# Computed mutations in a minibinder against a mitochondrial transcription termination factor-related protein

The target is a mitochondrial transcription termination factor-related protein from *Ostreococcus tauri*; the sequence shown may be one domain of it.

Target sequence: MSFAPSTSAVSRCAARTSDARRRTRSAKTHRARATANEAEVPEDVRPHWAACRAFLRTALALTDDEADVAIARAYAWRGQTYWRNAKDKETPNVDDLRARVDFLNSVGVDAEGASEVAKKQPEILGCDVEQLTSAVEHIEKNYFMKRNTKNFKAYIKRVPQALGNNLDCAAEGLNCAGLCNRCWARC

Starting binder, a 64-residue minibinder: SLLKKIMRLLDEDDPDNMEEIYQETVKNLDKFSNFDLAEISHRMPPQYHKKLSKEVMAYIRKRQ

The two are predicted to dock like this:
């Protein structure tokens, strides 16, 4: 039973609620949160992390620091209160990451646009292609911005949050796609 | 302009401003392009995101 209070410490919720209640301070603290470093990454994960870092540097022209932040956020090693609060840490996978970047390219978001996504909203790169497809379909249906058009390309580069902020997810709708913890960072 | 004010408030990322952004947006839907309405909607925090998106999508559909 001693274990259960900590686990159900919906006090985890209190920490998240505390972030909301300490709105200005929590936001600044979130920006200052440490990026995962090699000492904090398990030895069996490090080769996968390094492969993802190399991919992000070469394909998206990120710096090492930008790549490490993106990997940590995409795979829930940092900032879990932003996009994947209930998601357990995942071992980064470069094949998955490449597939998600390839998907962005397929809908008109080129390497420069994908680089902006990785810098602004790297949690998108932690979403499976099925989830990203659902988000694009939602944008097409509800905002009349069709993939591969000039307007769509410009929009995603400017507002990458759109790929992760599926409105029906917050409403427990079908577009949640099982990512019911896709809460954005300021909650 | 109103758009510039709203975008500045969004950039400040202060939870205390989100009610103002919501009210000003829904009060002035006719003053924003579909592109800007989409952006405001997609940048709002979850508690406003759901509510604002319903207003925005309904309005965009109506004027199509």
């Amino acid at each position: 039973m001693s274990f259960a209070p900590s686990t159900s410490a919906v006090s985890r919720c209190a920490a998240r609620t505390s972030d909301a209640r300490r709105r200005t301070r929590s936001a600044k603290t979130h920006r200052a949160r440490a990026t995962a470093n090699e000492a904090e990454v398990p030895e069996d994960v490090r080769p996968h992390w390094a492969a993802c870092r190399a991919f992000l540097r070469t394909a998206l022209a990120l710096t090492d620091d930008e790549a490490d932040v993106a990997i940590a956020r995409a795979y829930a090693w940092r900032g879990q209160t932003y996009w994947r609060n209930a998601k357990d840490k995942e071992t980064p996978n470069v094949d998955d990451l490449r597939a998600r970047v390839d998907f962005l390219n397929s809908v008109g978001v080129d390497a420069e646009g994908a680089s902006e996504v990785a810098k602004k909203q790297p949690e998108i790169l932690g979403c499976d292609v099925e989830q990203l497809t659902s988000a694009v379909e939602h944008i097409e249906k509800n905002y009349f911005m069709k993939r591969n058009t000039k307007n769509f390309k410009a929009y995603i580069k400017r507002v990458p949050q759109a790929l992760g902020n599926n409105l029906d997810c917050a409403a427990e709708g079908l577009n949640c796609a099982g990512l019911c913890n896709r809460c954005w960072a300021r909650c | 302009s109103l758009l510039k004010k709203i975008m500045r408030l969004l950039d400040e990322d202060d939870p205390d401003n989100m009610e103002e952004i919501y009210q000003e947006t829904v009060k002035n839907l006719d003053k924003f392009s579909n592109f800007d309405l989409a952006e405001i909607s997609h940048r709002m925090p979850p508690q406003y995101h759901k509510k604002l998106s319903k207003e925005v999508m309904a309005y965009i559909r109506k004027r199509q």

Structures and outcomes alike are computed, so the binding effects reported here, however plausible, remain unmeasured predictions.

## 1. M18E + H42V

Against the template, here the starting binder, M18E + H42V is predicted to leave a far poorer binder, and the template stays as it is. M18 sits on binder helix 2 and has no lasting contact with the target. H42, on helix 3, packs against target Y143, Y155 and A162, hydrogen-bonds to Y155 with its side chain, and reaches N165 through its backbone. The mutant has no reliable modelled pose, so its new contacts cannot be read. Valine cannot replace histidine's side-chain hydrogen bond, which may contribute to the loss, but M18E also adds a charge and the pair is not separated.

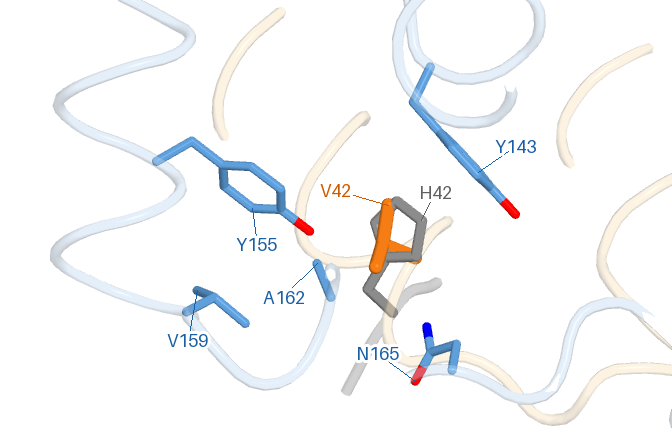
Close-up of H42V, with the old side chain in gray, the new one in orange and target residues Y143, Y155, V159, A162 and N165 in blue. These views use one predicted model apiece and draw its polar contacts as dashes; only those that persist from model to model count as bonds in the text.

## 2. Y48F

With Y48F introduced, the predicted affinity of the binder for the target holds about steady, and the template is kept. Y48 lies in a binder loop and makes no lasting contact with the target; F48 makes none either, although the modelled pose shifts. The mutation removes a hydroxyl group and keeps the aromatic ring. Since that hydroxyl has no target partner to lose, a small effect is what one would expect.

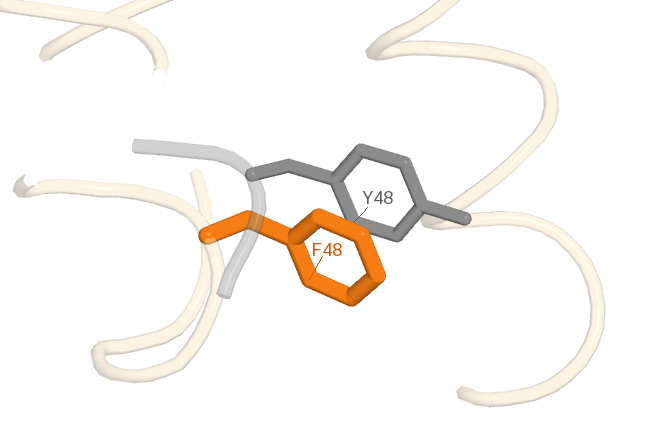
Close-up of Y48F, with no target residue close enough to be drawn.

## 3. S53M

Regarding the target, the S53M mutant is predicted to be a far worse binder than the template, which is retained. S53 sits on binder helix 4, where its small side chain packs against target L167. The mutant gives no trustworthy pose, so no contact can be assigned to M53. Methionine is greasy enough to suit a leucine, but it is much larger than serine. The likeliest reading is that the space beside L167 does not readily take the extra bulk.

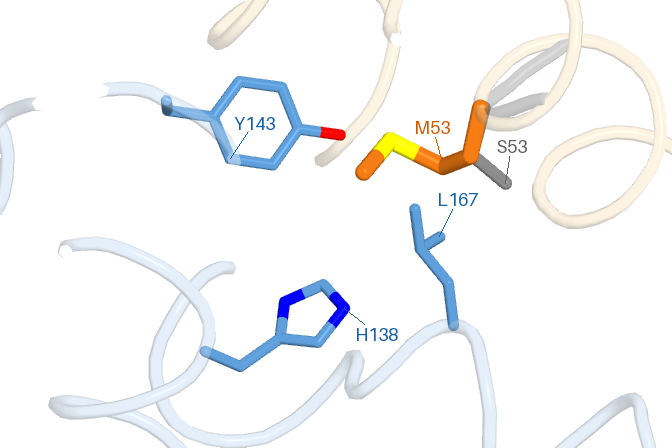
Close-up of S53M, with the mutant laid onto the earlier design's pose and target residues H138, Y143 and L167 drawn.

## 4. L10G

If L10G is introduced into the binder, binding to the target is predicted to weaken greatly; the template does not change. L10 is on binder helix 1 and touches nothing on the target for long, and the same holds for G10. The losses appear elsewhere as the pose shifts: E39 no longer packs on target R158, M57 loses its packing on Y143, and I60 loses F144. Glycine removes a hydrophobic side chain and makes a helix more flexible, so the mutation probably harms the binder's own fold, and the interface through it.

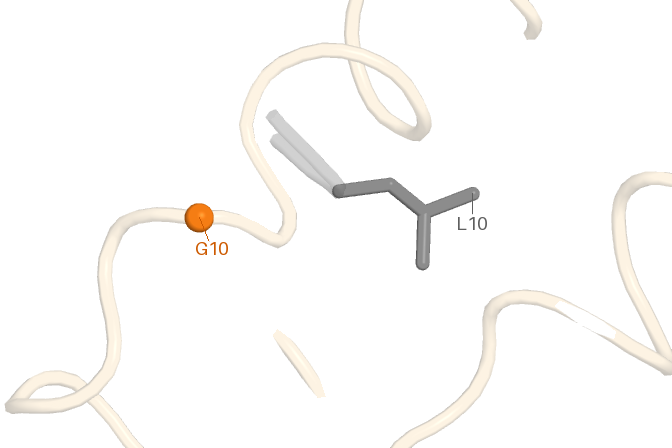
Close-up of L10G, with the old binder laid onto the new pose and no target residue close enough to be drawn.

## 5. K50L

K50L is predicted to help binding to the target, and the mutant becomes the new template. K50, at the binder's helix 4, only grazes target E172. L50 instead makes light contact with L167, C169 and A170, and in the shifted pose the binder's R43 gains packing on V159. Leucine's uncharged, hydrophobic side chain plausibly suits these largely nonpolar neighbours better than lysine does in this pose. The contacts are slight, however, so they may not account for the whole gain.

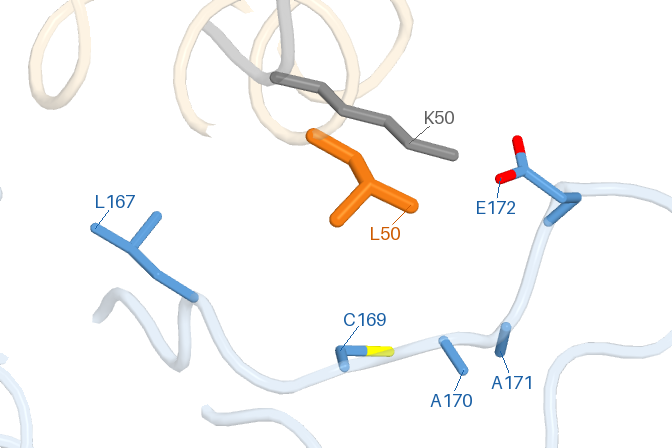
Close-up of K50L, with target residues L167, C169, A170, A171 and E172 drawn.

## 6. M57Y

Following M57Y, the binder is predicted to bind the target far more weakly, and the template stands. M57, on binder helix 4, packs against target N142 and Y143. Y57 keeps N142 but loses Y143, and elsewhere the binder's F35 gives up its packing on Y155 as the pose shifts. Tyrosine is bulkier and more rigid than methionine, so it is probably hard to fit here without disturbing neighbouring contacts.

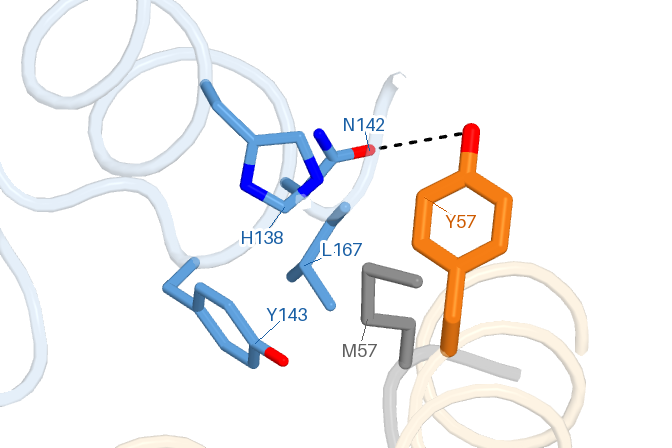
Close-up of M57Y, with target residues H138, N142, Y143 and L167 drawn.

## 7. M7Y + P15Y + M57Y

Against the template, M7Y + P15Y + M57Y is predicted to leave a far poorer binder, so nothing is carried forward. M7, on binder helix 1, only brushes target R158, and Y7 loses even that. P15, on helix 2, has no lasting target contact before or after mutation. Y57 now looks well placed: it hydrogen-bonds to target H138 and packs on H138, N142 and Y143. These local contacts do not explain the poor result. The bulk of Y57 may again carry a cost, but the other two tyrosines cannot be excluded.

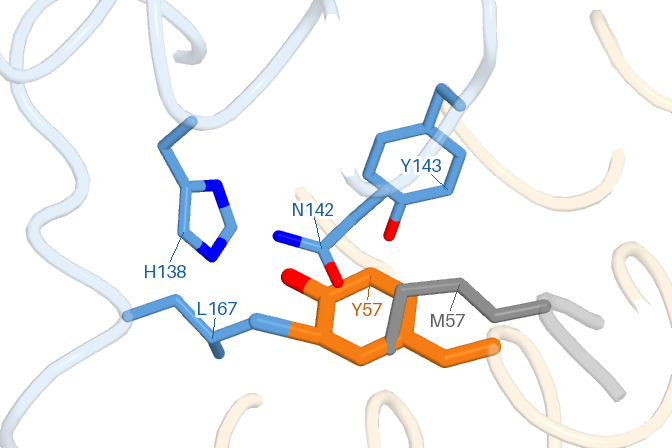
Close-up of M57Y in the triple mutant, with target residues H138, N142, Y143 and L167 drawn.

## 8. R43E

With R43E introduced, the predicted affinity of the binder for the target falls sharply, and the template remains. R43 sits on binder helix 3 and packs against target V159. The mutant has no dependable pose, so the contacts of E43 are unknown. Glutamate is shorter than arginine and may not cover V159 as well. Charge alone does not explain the result, since target R158 is nearby and would be expected to favor a negative side chain.

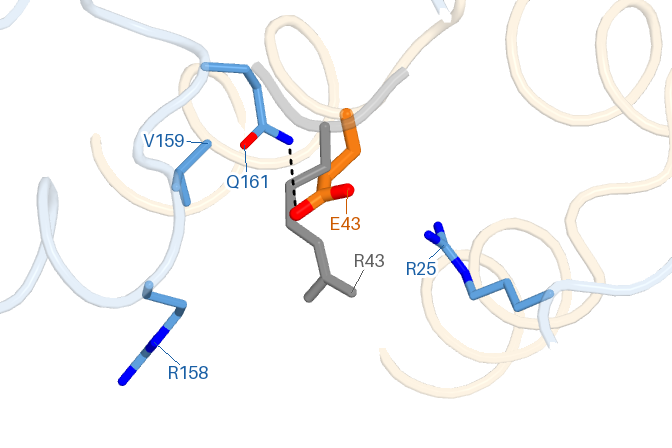
Close-up of R43E, with target residues R25, R158, V159 and Q161 drawn.

## 9. H42V + M57E

Regarding the target, the H42V + M57E mutant is predicted to be a better binder than the template, and it takes the template's place. V42 gives up histidine's hydrogen bonds to target Y155 and N165 and packs instead on V159, Q161, A162 and W184. E57 keeps M57's packing on N142 and Y143 and adds hydrogen bonds to H138 and Y143. As the pose shifts, the binder's N34 hydrogen-bonds to the backbone of Y143, F35 packs on A154 and V56 packs on Y143, while E39 loses its backbone hydrogen bond to Y155 and R43 its packing on V159. Glutamate's polarity plausibly suits H138 and Y143, though the pair is not separated.

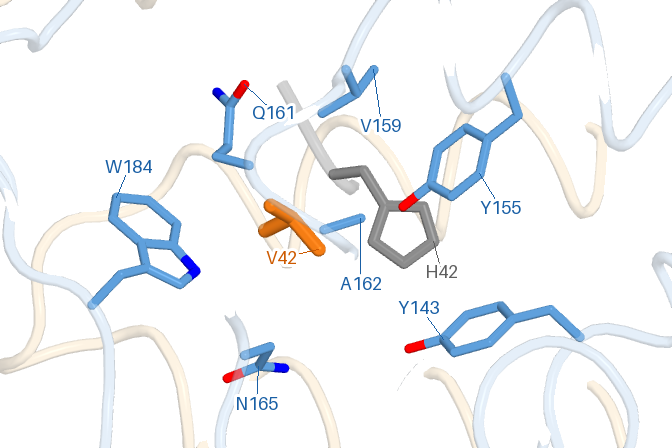
Close-up of H42V, with target residues Y143, Y155, V159, Q161, A162, N165 and W184 drawn.

## 10. P45L + Q47Y + L50K

If P45L + Q47Y + L50K is introduced into the binder, binding to the target is predicted to improve, and this mutant becomes the template. P45, at helix 3 of the binder, has no lasting target contact. L45 packs on target Y82, W83 and C183 and makes a backbone hydrogen bond to Y82. In the loop, Q47 grazes C176, whereas Y47 grazes F3. L50 makes only light contacts; K50 hydrogen-bonds to N165 and to the backbone of N166, and packs on C169 and C183. The binder's P46 also gains packing on Y82 and W83, while H49 loses its hydrogen bond to N165. Hydrophobic L45 is a natural match for two aromatic residues, but the share of each mutation is unknown. Lysine thus returns at position 50, in a shifted pose that offers it polar partners.

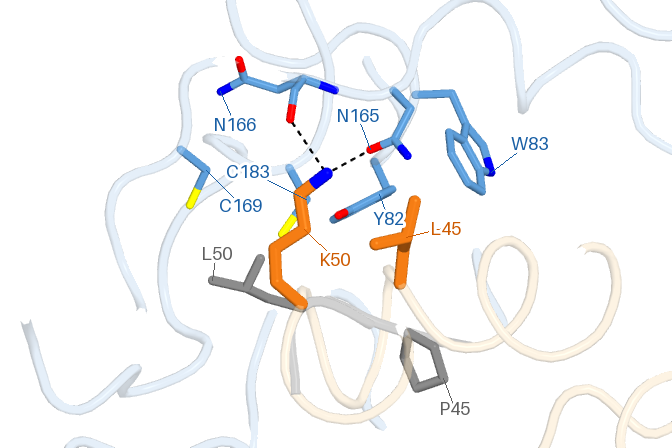
Close-up of L50K and P45L, with the old binder laid onto the new pose and target residues Y82, W83, N165, N166, C169 and C183 drawn.

## 11. E19R

E19R is predicted to leave binding to the target about the same, and the template is kept. E19 is on binder helix 2 and has no lasting target contact, nor does R19. The pose shifts all the same: the binder's V42 and L45 gain packing on target W184, while L45 loses Y82 and W83. Reversing a charge that has no direct target partner probably matters little, and the other changes may roughly cancel.

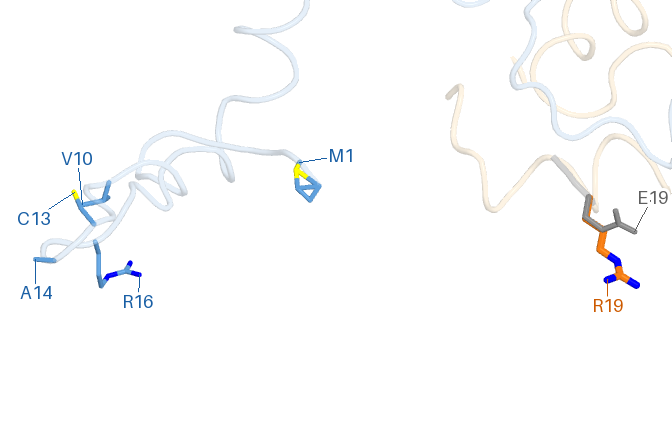
Close-up of E19R, with target residues M1, V10, C13, A14 and R16 drawn.

## 12. F35Q

Following F35Q, the binder is predicted to bind the target far more weakly, and the template stays. F35, on binder helix 3, packs against target M145, N151, A154, Y155 and R158. Q35 keeps only M145 and Y155. Elsewhere, the binder's K50 gains a hydrogen bond to the backbone of L167, but L45 loses Y82 and W83, and P46 loses Y82. Glutamine is polar and has no aromatic ring, so it is likely a weak substitute for phenylalanine's broad hydrophobic packing.

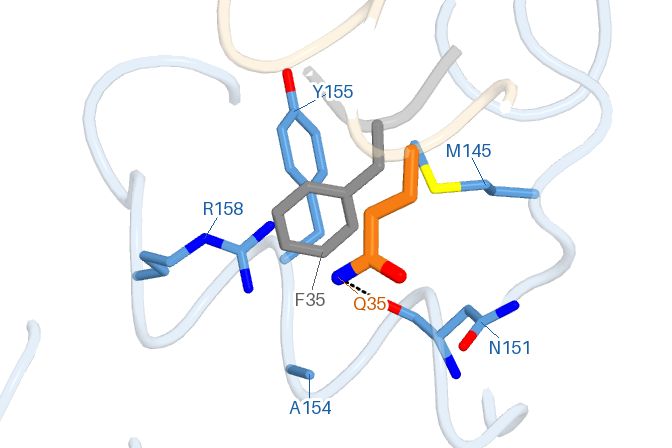
Close-up of F35Q, with target residues M145, N151, A154, Y155 and R158 drawn.

## 13. P15N + K51F + E57L

Against the template, P15N + K51F + E57L is predicted to leave a poorer binder, and the template is unchanged. N15, on binder helix 2, gains packing on target A14. K51, on helix 4, loses its faint touch on C176 when it becomes phenylalanine. L57 still packs on N142 and Y143 but no longer hydrogen-bonds to H138 and Y143. Elsewhere, H49 gains A177, while L45 loses Y82 and W83, and P46 loses Y82. Leucine cannot hydrogen-bond through its side chain, which may explain part of the decline, though no single mutation is isolated.

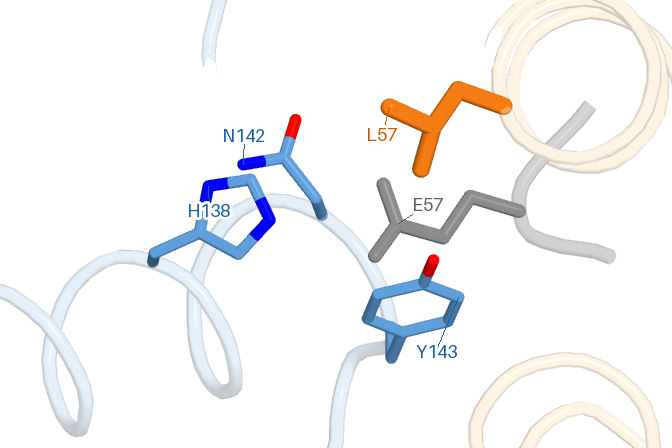
Close-up of E57L, with target residues H138, N142 and Y143 drawn.

## 14. Y47S + Q64F

With Y47S + Q64F introduced, the predicted affinity of the binder for the target drops far below the template's, and the template is retained. Both positions lie in binder loops: Y47 grazes target F3, and Q64 packs on F144. The mutant yields no reliable pose, so neither new side chain can be placed. Serine is small and lacks the ring that meets F3, a possible cause, but the contacts lost there are slight and Q64F changes at the same time.

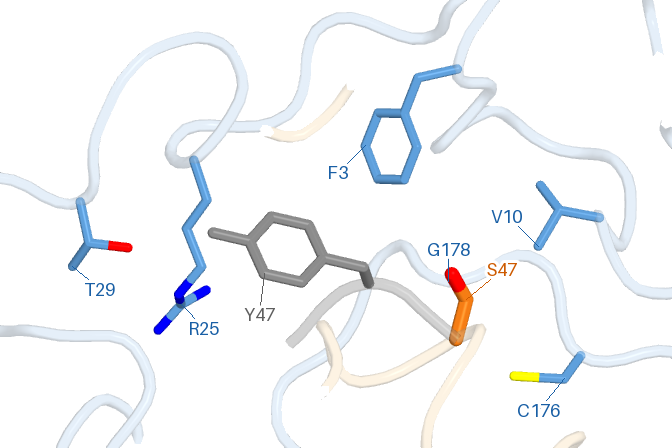
Close-up of Y47S, with the mutant laid onto the earlier design's pose and target residues F3, V10, R25, T29, C176 and G178 drawn.

## 15. A38L

Regarding the target, the A38L mutant is predicted to be a far worse binder than the template, which remains in place. A38, on binder helix 3, packs on target Y143 and Y155 and makes a backbone hydrogen bond to Y155. L38 packs on more residues, namely I139, Y143, M145 and Y155, but that backbone bond is gone. The binder's V42 and L45 gain L167, while L45 loses Y82 and W83 and K50 loses its hydrogen bond to N165. The larger side chain probably pushes the helix out of its earlier fit.

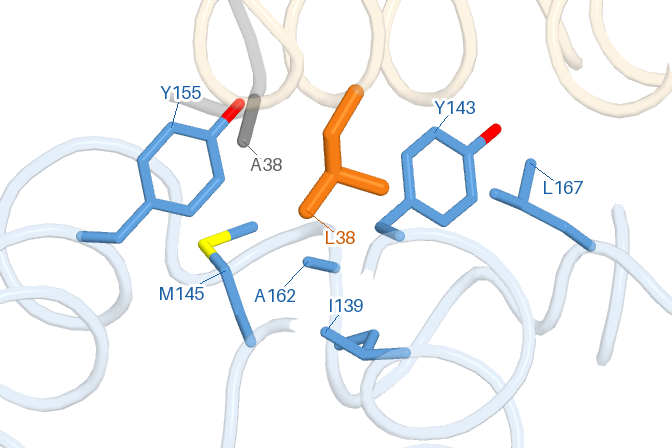
Close-up of A38L, with target residues I139, Y143, M145, Y155, A162 and L167 drawn.

## 16. A38L + L45P + E57F

If A38L + L45P + E57F is introduced into the binder, binding to the target is predicted to weaken greatly, and the template stands. The template's A38 packs on target Y143 and Y155, L45 on Y82, W83 and C183, and E57 hydrogen-bonds to H138 and Y143. No trustworthy pose shows what replaces these contacts. The bulk of L38 is a likely contributor, since A38L alone is also predicted to be costly; the shares of L45P and E57F remain unknown.

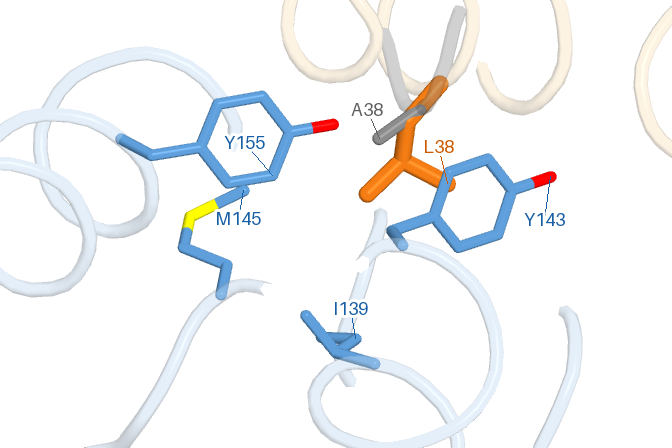
Close-up of A38L in the triple mutant, with target residues I139, Y143, M145 and Y155 drawn.

## The final design

The best predicted binder is the P45L + Q47Y + L50K mutant, built on H42V + M57E. It is predicted to bind far better than the starting design, from which it differs by H42V, P45L, Q47Y and M57E; position 50 is lysine again.

Final binder: SLLKKIMRLLDEDDPDNMEEIYQETVKNLDKFSNFDLAEISVRMLPYYHKKLSKEVEAYIRKRQ

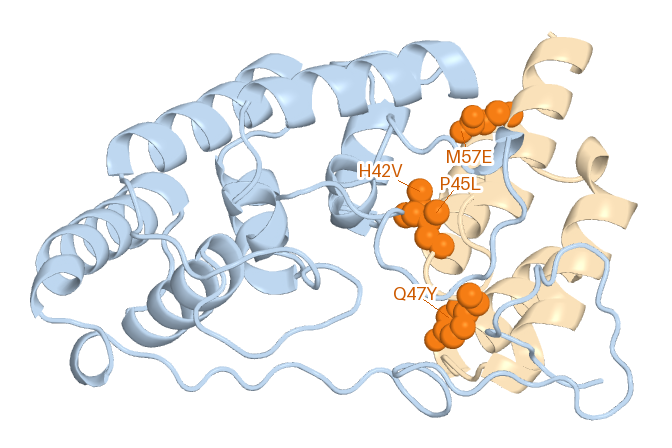
The whole final complex, with the target in pale blue, the binder in pale orange and the side chains that differ from the start as orange spheres.

## What this target wants from a binder

The predictions favor a binder whose helix 3 lies against target Y143, Y155 and R158. Position 35 wants a broad aromatic side chain, and position 38 a small one: glutamine and leucine, respectively, are each predicted to be costly there on their own. E39 forms a salt bridge with R158, a sensible charge match that no mutation tests directly. R43 is best kept, even though it lies near the like-charged R158.

On helix 4, position 57 favors glutamate, which can hydrogen-bond to H138 and Y143. Tyrosine alone is predicted to fare badly there, while the evidence against leucine and phenylalanine comes only from combinations. Position 53 should stay small. K54 pairs with target E172, again untested.

Near Y82 and W83, a hydrophobic leucine at position 45 looks favorable, though its benefit is never isolated. Position 50 depends on the pose: leucine helps in one setting, and lysine belongs to a successful combination in another. Valine at 42 likewise appears in both a failed and a successful pair, so its partners matter.

Away from the interface, positions 19 and 48 tolerate the changes tried, but L10 does not. The predictions therefore advise against glycine inside a supporting helix, extra bulk at 38 or 53, and judging a mutation by its contact count alone.